# An antibody Fv against a Pseudomonas DUF5629 protein

The surface covered by this antibody lies mostly on the strands of its target, a DUF5629 domain-containing protein from Pseudomonas. In the starting design, the heavy chain (HC) met a patch around target His24 and Trp26, while the light chain (LC) faced polar residues including Gln27, Arg54, Glu56 and Lys65. All structures and binding effects described here were computed, and none were measured.

Target sequence: MSPTPNSLIEALQTADMLEIDGLHAWQFSLDNDLLAQVSAGSAAANSNDQIVLRIECIDGRDHRKWQFSLAAVMAARFDAQSDSWHLADGEQQHQIQCFAAISGSNDDEADTSHEA

Starting design: VH: EVQLQESGPSLVKPSQTLSLTCSVTGDSIRSGAWSWIRKFPGNKLEYMGYIFFDGSTDYHPSLKSRISITRDTSKNQYYLQLNSVTTEDTATYYCARGGLDYWGQGTSVTVSS VL: DIVLTQSPATLSVTPGDSVSLSCRASQSIDDYLHWYQQKSHESPRLLIKYASERFSGIPSRFSGSGSGTDFTLSINSVETEDFGMYFCQQDEEMPLTFGGGTKLEIK

Modelled complex:
Amino acid sequence: MSPTPNSLIEALQTADMLEIDGLHAWQFSLDNDLLAQVSAGSAAANSNDQIVLRIECIDGRDHRKWQFSLAAVMAARFDAQSDSWHLADGEQQHQIQCFAAISGSNDDEADTSHEA
Amino acid sequence: EVQLQESGPSLVKPSQTLSLTCSVTGDSIRSGAWSWIRKFPGNKLEYMGYIFFDGSTDYHPSLKSRISITRDTSKNQYYLQLNSVTTEDTATYYCARGGLDYWGQGTSVTVSS
Amino acid sequence: DIVLTQSPATLSVTPGDSVSLSCRASQSIDDYLHWYQQKSHESPRLLIKYASERFSGIPSRFSGSGSGTDFTLSINSVETEDFGMYFCQQDEEMPLTFGGGTKLEIK
Repeated sequence: MSPTPNSLIEALQTADMLEIDGLHAWQFSLDNDLLAQVSAGSAAANSNDQIVLRIECIDGRDHRKWQFSLAAVMAARFDAQSDSWHLADGEQQHQIQCFAAISGSNDDEADTSHEA
Repeated sequence: EVQLQESGPSLVKPSQTLSLTCSVTGDSIRSGAWSWIRKFPGNKLEYMGYIFFDGSTDYHPSLKSRISITRDTSKNQYYLQLNSVTTEDTATYYCARGGLDYWGQGTSVTVSS
Repeated sequence: DIVLTQSPATLSVTPGDSVSLSCRASQSIDDYLHWYQQKSHESPRLLIKYASERFSGIPSRFSGSGSGTDFTLSINSVETEDFGMYFCQQDEEMPLTFGGGTKLEIK
């Protein structure tokens, strides 16, 4: 039985990977130093505006990038129907789905040996 | 903790195919991207290419005619093949996770008659 | 391809000195510049992500700054284990590229 995370930050700290707006991430980065400063009460006065989450996707030579502030990440809401987190980048809304690389069943493709 | 380890021959003759294996533990190659990088004598680093979660690949343009990156998700391994090698392919070869945050130990390959 | 130019090529210092290493990009890469250390016979070790964010486990004497085209890695009070090669790397666009390196050596 896997508990549902209470916040997007909790989900990101345990995720192996994520998708944003249906795109599989090349990488993502969570600024744990900033989060530790906030937890200890030593963060700067403008810490809510600081970027805490970076997501990058690569499609051929097109490099897509997203940056989310601490405030945006903390305000994210979980939608159980889509199994995803919703958050805003200014006026734009985004969906983030977190997953573990081994969570869910293998596809039929995963039963084949070499695919290359 | 993510660990990567390269394996393969240390000596390859010119015109042959260089074949290397990267064994991954602590993470699954079914997600994210998985890269090959090489370091030439003289400390020049070159990004060679990657294999992505869905098995798709992209390669450095200078290598595209000779390189193949493949995987075996059941073994959590991915592979480099470099065809028609010359002495200019002598280098230390590294595998690394997509964001290049975790690297293997590297394997030295000499291309020599 | 984006060219990263590192200077100086070699930097000779005494332990305890503070140093700065430069990386310049041929076009703006915003803050998509990362720093690596490579000691003799070791693999590259990620130090700094996104110009200024220290990677997990990296000592606070390492810091990074810059954006756009000009970037700096600073080492406050160099320790004996810090000698080795330092590379910058960009992932603003493919192909990923590396700088030519700065060798930090004992004076």

Numbering is sequential along each chain, and residues without an HC or LC label belong to the target. Each variant was built on the running best and compared with it, beginning with the starting design.

## The aromatic residues of the second loops

The first variant had phenylalanine in place of HC Tyr50, which rested against target Trp26. The predicted effect was negative. The complex could not be modelled reliably, so the new contacts were unknown. The mutation removed only a hydroxyl, suggesting that this group mattered, although it had no identified hydrogen-bond partner on the target.

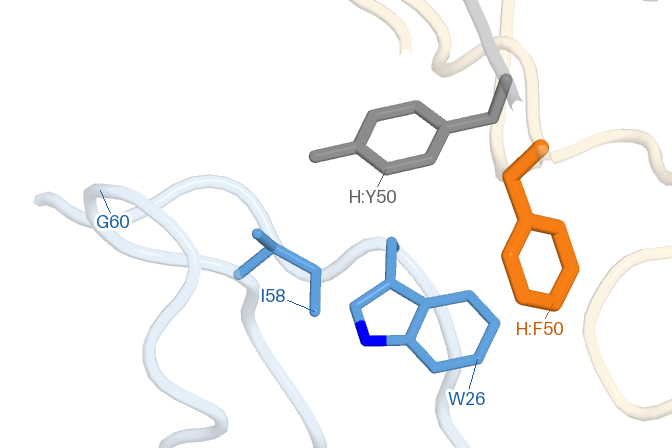
Phenylalanine in place of HC Tyr50 near Trp26, Ile58 and Gly60, with the old side chain gray, the new one orange and target residues blue. Each close-up shows one of several predicted models, with close polar atoms joined by dashes; the text counts only contacts that most of the models share.

Leucine was tried in place of LC Tyr50, which lay against target Arg54 and Glu56 and hydrogen-bonded to the latter. This variant scored far below the running best, and its placement was uncertain. Leucine has neither a flat ring nor a hydroxyl, and probably could not supply the same mix of packing and polar contact.

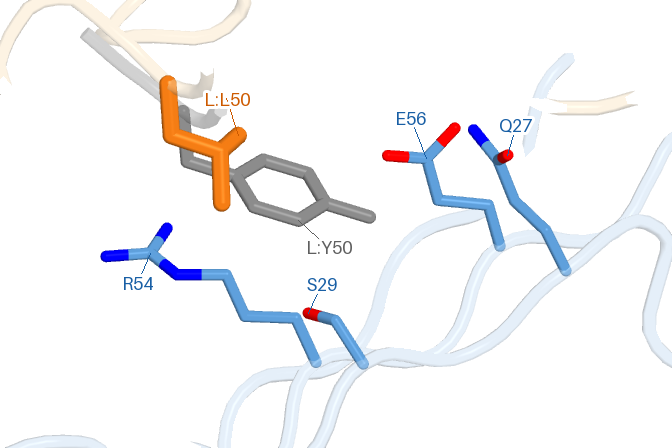
Leucine in place of LC Tyr50, with target Gln27, Ser29, Arg54 and Glu56.

Next came glutamate in place of HC Phe52, whose ring covered target His24, Ala25 and Trp26. Predicted affinity decreased sharply. No dependable binding arrangement emerged, but a carboxylate would plausibly be costly to bury against this largely aromatic patch.

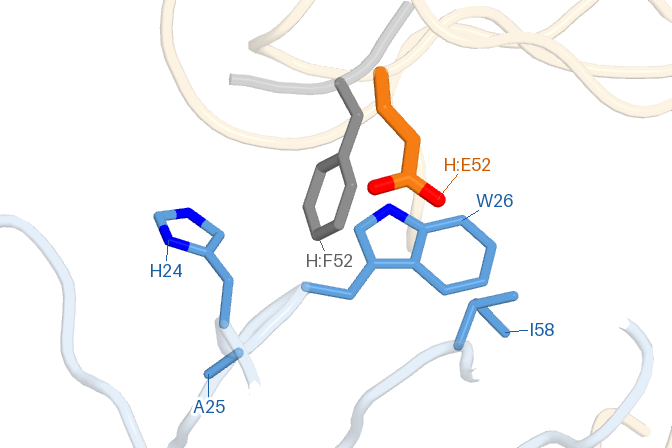
Glutamate in place of HC Phe52, with target His24, Ala25, Trp26 and Ile58.

## Around Trp26 and the neighbouring strands

With phenylalanine in place of HC Gly99, a ring entered a CDR-H3 position that had only grazed target Trp26 and Gln27. The variant ranked lower. The new residue touched Gln27 and Glu56 and made a backbone hydrogen bond to Gln27, but HC Gly32 and HC Phe52 both lost their contacts with His24. The added bulk may have displaced the heavy chain, so new contacts came at the expense of existing ones.

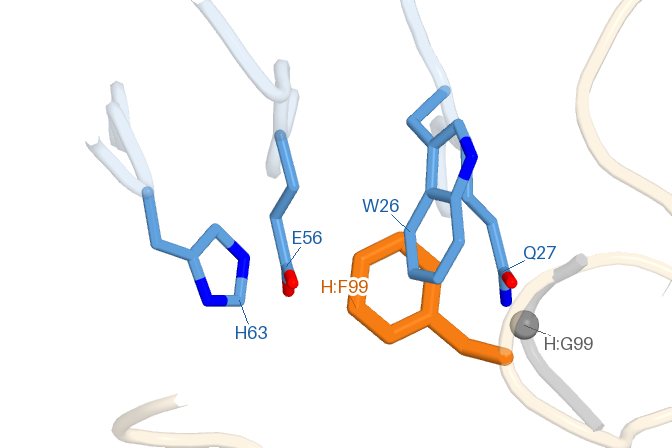
Phenylalanine in place of HC Gly99, with target Trp26, Gln27, Glu56 and His63.

Another variant carried histidine in place of HC Ser35, a small residue in slight contact with target Trp26. It was predicted to impair binding severely. The modelled complex was too uncertain to interpret, though an imidazole ring may simply have been too large for this spot.

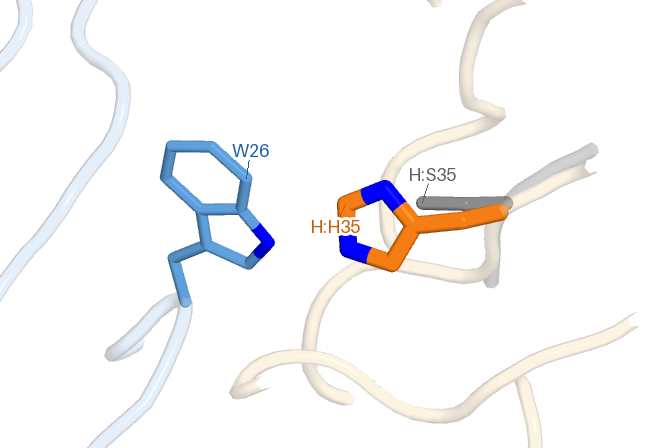
Histidine in place of HC Ser35, beside target Trp26.

Threonine in place of LC Lys49 altered a framework residue that hydrogen-bonded to target Ser29. The predicted effect was strongly negative, and no trustworthy structure resulted. Threonine can also form hydrogen bonds, but it probably lacked the reach of lysine.

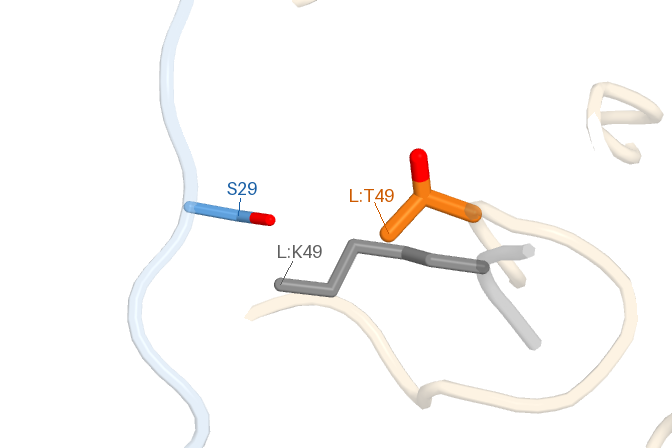
Threonine in place of LC Lys49, beside target Ser29.

Glutamine was then put in place of HC Asp58, which just brushed target Gly60. The variant ranked much lower, with no well-defined position on the target. So faint an original contact did not explain so large a loss.

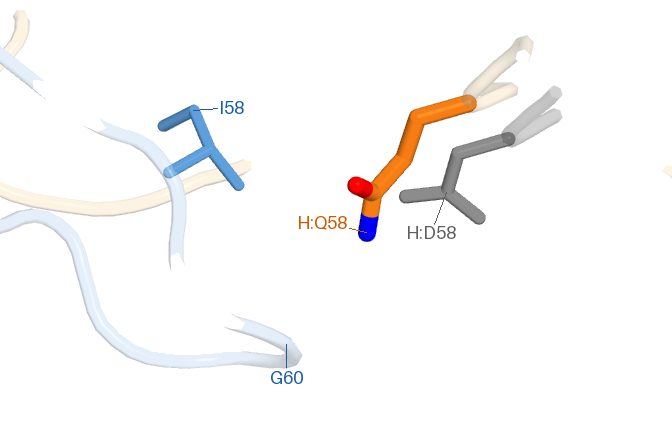
Glutamine in place of HC Asp58, with target Ile58 and Gly60.

## Near the acidic residues Asp16 and Glu56

Asparagine in place of HC Asp27 removed a negative charge that sat close to target Asp16. Predicted affinity increased, and this variant became the running best. The new amide hydrogen-bonded to Asp16. Asparagine is nearly the same shape as aspartate, so it likely relieved the repulsion with little disturbance to the loop.

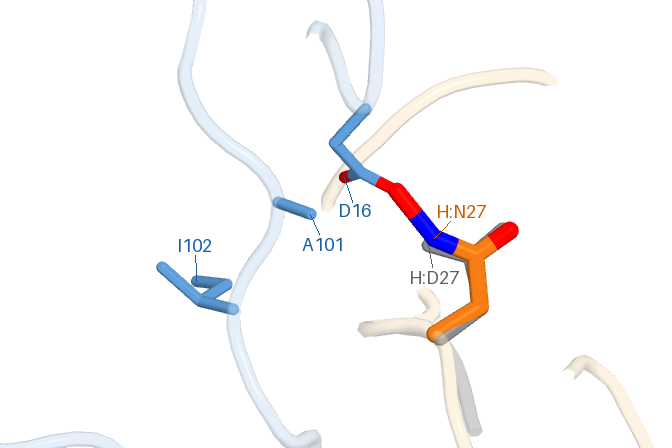
Asparagine in place of HC Asp27, with target Asp16, Ala101 and Ile102.

In the same loop, lysine was tried in place of HC Ser31, which leaned on target Met17. The rank was essentially unchanged, and serine stayed. Lysine formed a salt bridge with Asp16, touched Met17, His24 and Phe99, and hydrogen-bonded to the backbone of Ala100. The cost of desolvating and ordering a long, charged side chain may have cancelled these gains.

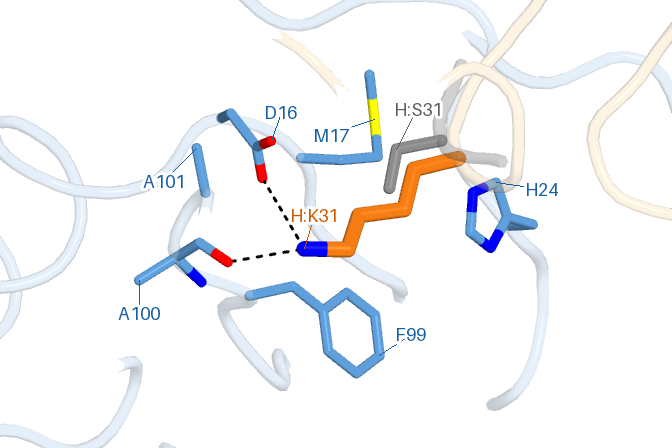
Lysine in place of HC Ser31, with target Asp16, Met17, His24, Phe99, Ala100 and Ala101.

Arginine in place of LC Asp91 reversed a charge in CDR-L3. The aspartate had hydrogen-bonded to target Gln27 and contacted His63, but also lay near the similarly charged Glu56. This variant scored above the running best and replaced it, keeping HC Asn27. The arginine settled against Glu56 in a salt bridge, while LC Tyr50 gained a hydrogen bond to Gln27. Turning repulsion into attraction, while Gln27 still had a partner, was the likely benefit.

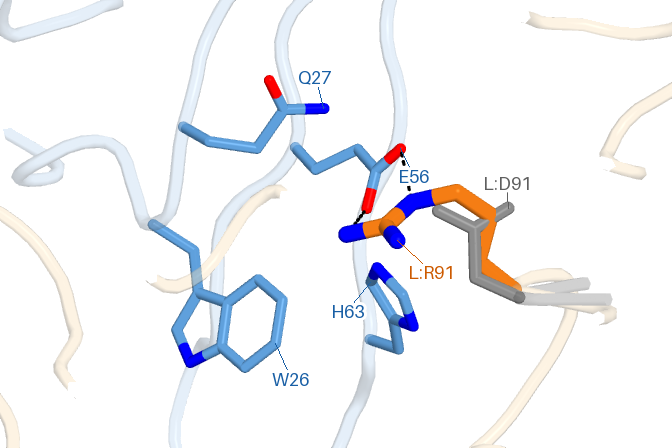
Arginine in place of LC Asp91, with target Trp26, Gln27, Glu56 and His63.

## Position 50 in each chain

On this background, glutamate was placed at the Trp26 contact, in place of HC Tyr50. Predicted affinity decreased steeply. Glutamate still reached Trp26, but HC Gly32 lost its backbone hydrogen bond to His24, and HC Phe52 came away from His24 and Ala25. Together with the phenylalanine result, this suggested that neither polarity nor a ring alone could stand in for tyrosine.

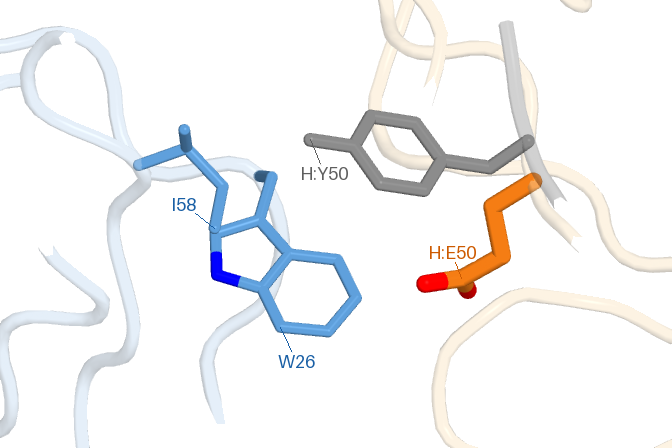
Glutamate in place of HC Tyr50, with target Trp26 and Ile58.

Arginine was tested in place of LC Tyr50, which now hydrogen-bonded to target Gln27 and Glu56 and lay against Arg54. The variant ranked far lower and could not be placed with confidence. Repulsion from Arg54 may have contributed, but neutral leucine had also fared badly, so losing the ring and hydroxyl was the simpler shared explanation.

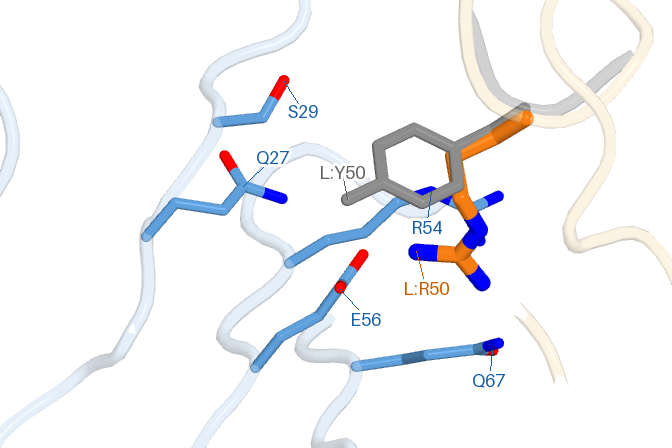
Arginine in place of LC Tyr50, laid onto the earlier design's pose, with target Gln27, Ser29, Arg54, Glu56 and Gln67.

## Contacts from Ala101 to Lys65 and Trp26

Glycine in place of HC Ser28 removed a side chain that only skimmed target Ala101. The predicted effect was neutral, and the mutation was not kept. Glycine made no persistent contact with the target, suggesting that the serine had contributed little.

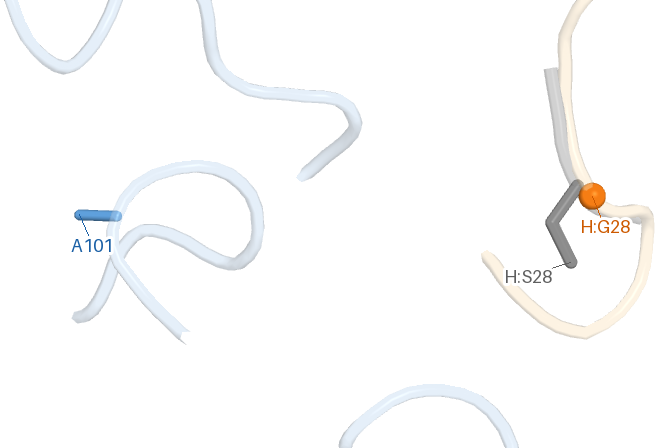
Glycine in place of HC Ser28, beside target Ala101.

A further variant had serine in place of LC Met94, which lightly touched target Trp26, Ile58 and His63. It scored below the running best. Serine stayed marginally in contact with Ile58 and His63 but no longer reached Trp26. Elsewhere, contacts appeared between HC Asn27 and Asp16, LC Tyr50 and Glu56, and the LC Arg91 backbone and His63. These apparently did not make up for the loss of methionine's nonpolar bulk.

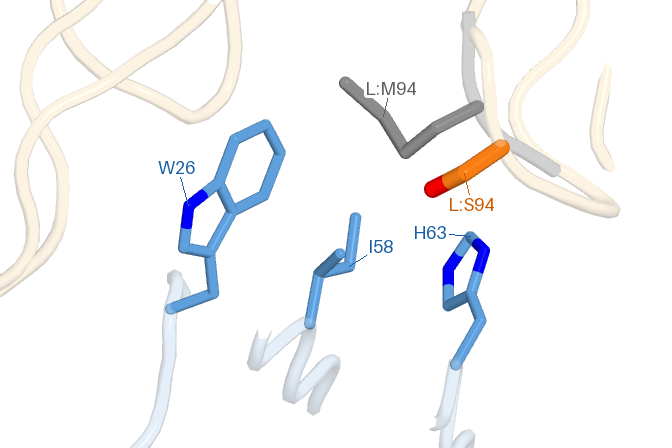
Serine in place of LC Met94, with target Trp26, Ile58 and His63.

Tryptophan in place of LC Tyr32 enlarged a ring that lay along target Lys65 and hydrogen-bonded to Gln67. The two designs ranked about level, so tyrosine remained. Tryptophan spread over Arg54, Glu56 and Lys65 but gave up the Gln67 bond. LC Arg91 gained a backbone hydrogen bond to His63, and LC Met94 pressed against Ile58. Broader packing may have roughly balanced the lost polar contact.

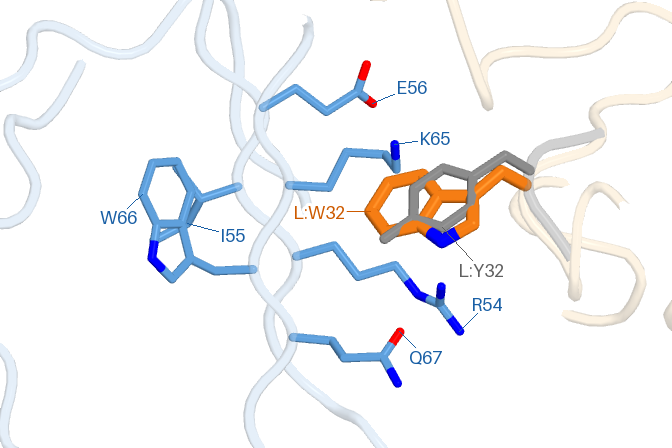
Tryptophan in place of LC Tyr32, with target Arg54, Ile55, Glu56, Lys65, Trp66 and Gln67.

Tryptophan was also tried in place of HC Tyr50, beside target Trp26. This mutation was predicted to impair binding. The indole touched both Trp26 and Ile58, but HC Phe52 lost His24 and Ala25, and LC Leu96 lost Trp26. The larger ring probably crowded its neighbours. All three replacements here ranked lower, pointing to a need for tyrosine's particular size and hydroxyl.

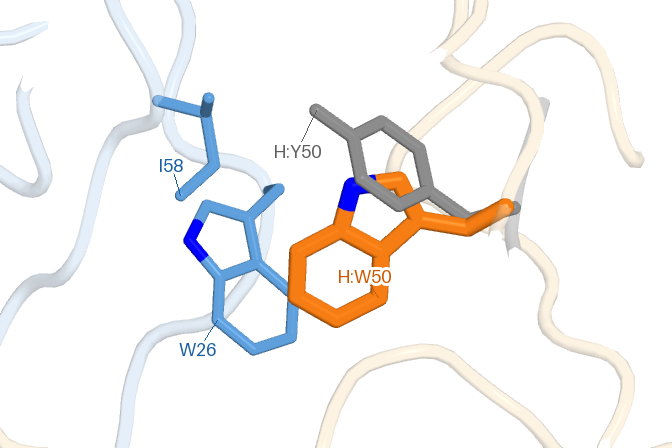
Tryptophan in place of HC Tyr50, with target Trp26 and Ile58.

## The whole interface

The best design overall carried asparagine in place of HC Asp27 and arginine in place of LC Asp91. It ranked far higher than the starting design, with moderate confidence in its predicted interface. The Asn27 hydrogen bond to Asp16 was absent from this model, so relief of repulsion was the more plausible lasting benefit of that mutation.

Final design: VH: EVQLQESGPSLVKPSQTLSLTCSVTGNSIRSGAWSWIRKFPGNKLEYMGYIFFDGSTDYHPSLKSRISITRDTSKNQYYLQLNSVTTEDTATYYCARGGLDYWGQGTSVTVSS VL: DIVLTQSPATLSVTPGDSVSLSCRASQSIDDYLHWYQQKSHESPRLLIKYASERFSGIPSRFSGSGSGTDFTLSINSVETEDFGMYFCQQREEMPLTFGGGTKLEIK

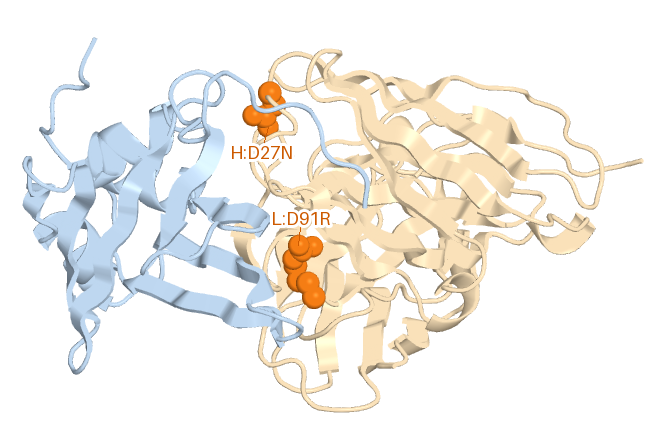
The final complex, with the target pale blue, the binder pale orange and the side chains that differ from the start as orange spheres.

The predictions favored a binder that kept HC Tyr50 and HC Phe52 against the target's His24–Trp26 patch, with small residues at HC 35 and HC 99 and methionine's bulk at LC 94. On the polar side, they favored LC Tyr50 beside Gln27, Arg54 and Glu56, a long lysine at LC 49 reaching Ser29, and either tyrosine or tryptophan at LC 32 along Lys65. HC Asp58 was also worth retaining, for reasons that stayed unclear.

Near the target's acidic residues, they favored a neutral amide at HC 27 facing Asp16 and a positive charge at LC 91 facing Glu56. They disfavored acidic side chains at those positions or against the aromatic patch, as well as extra bulk around Trp26 that loosened the heavy chain's contacts with His24.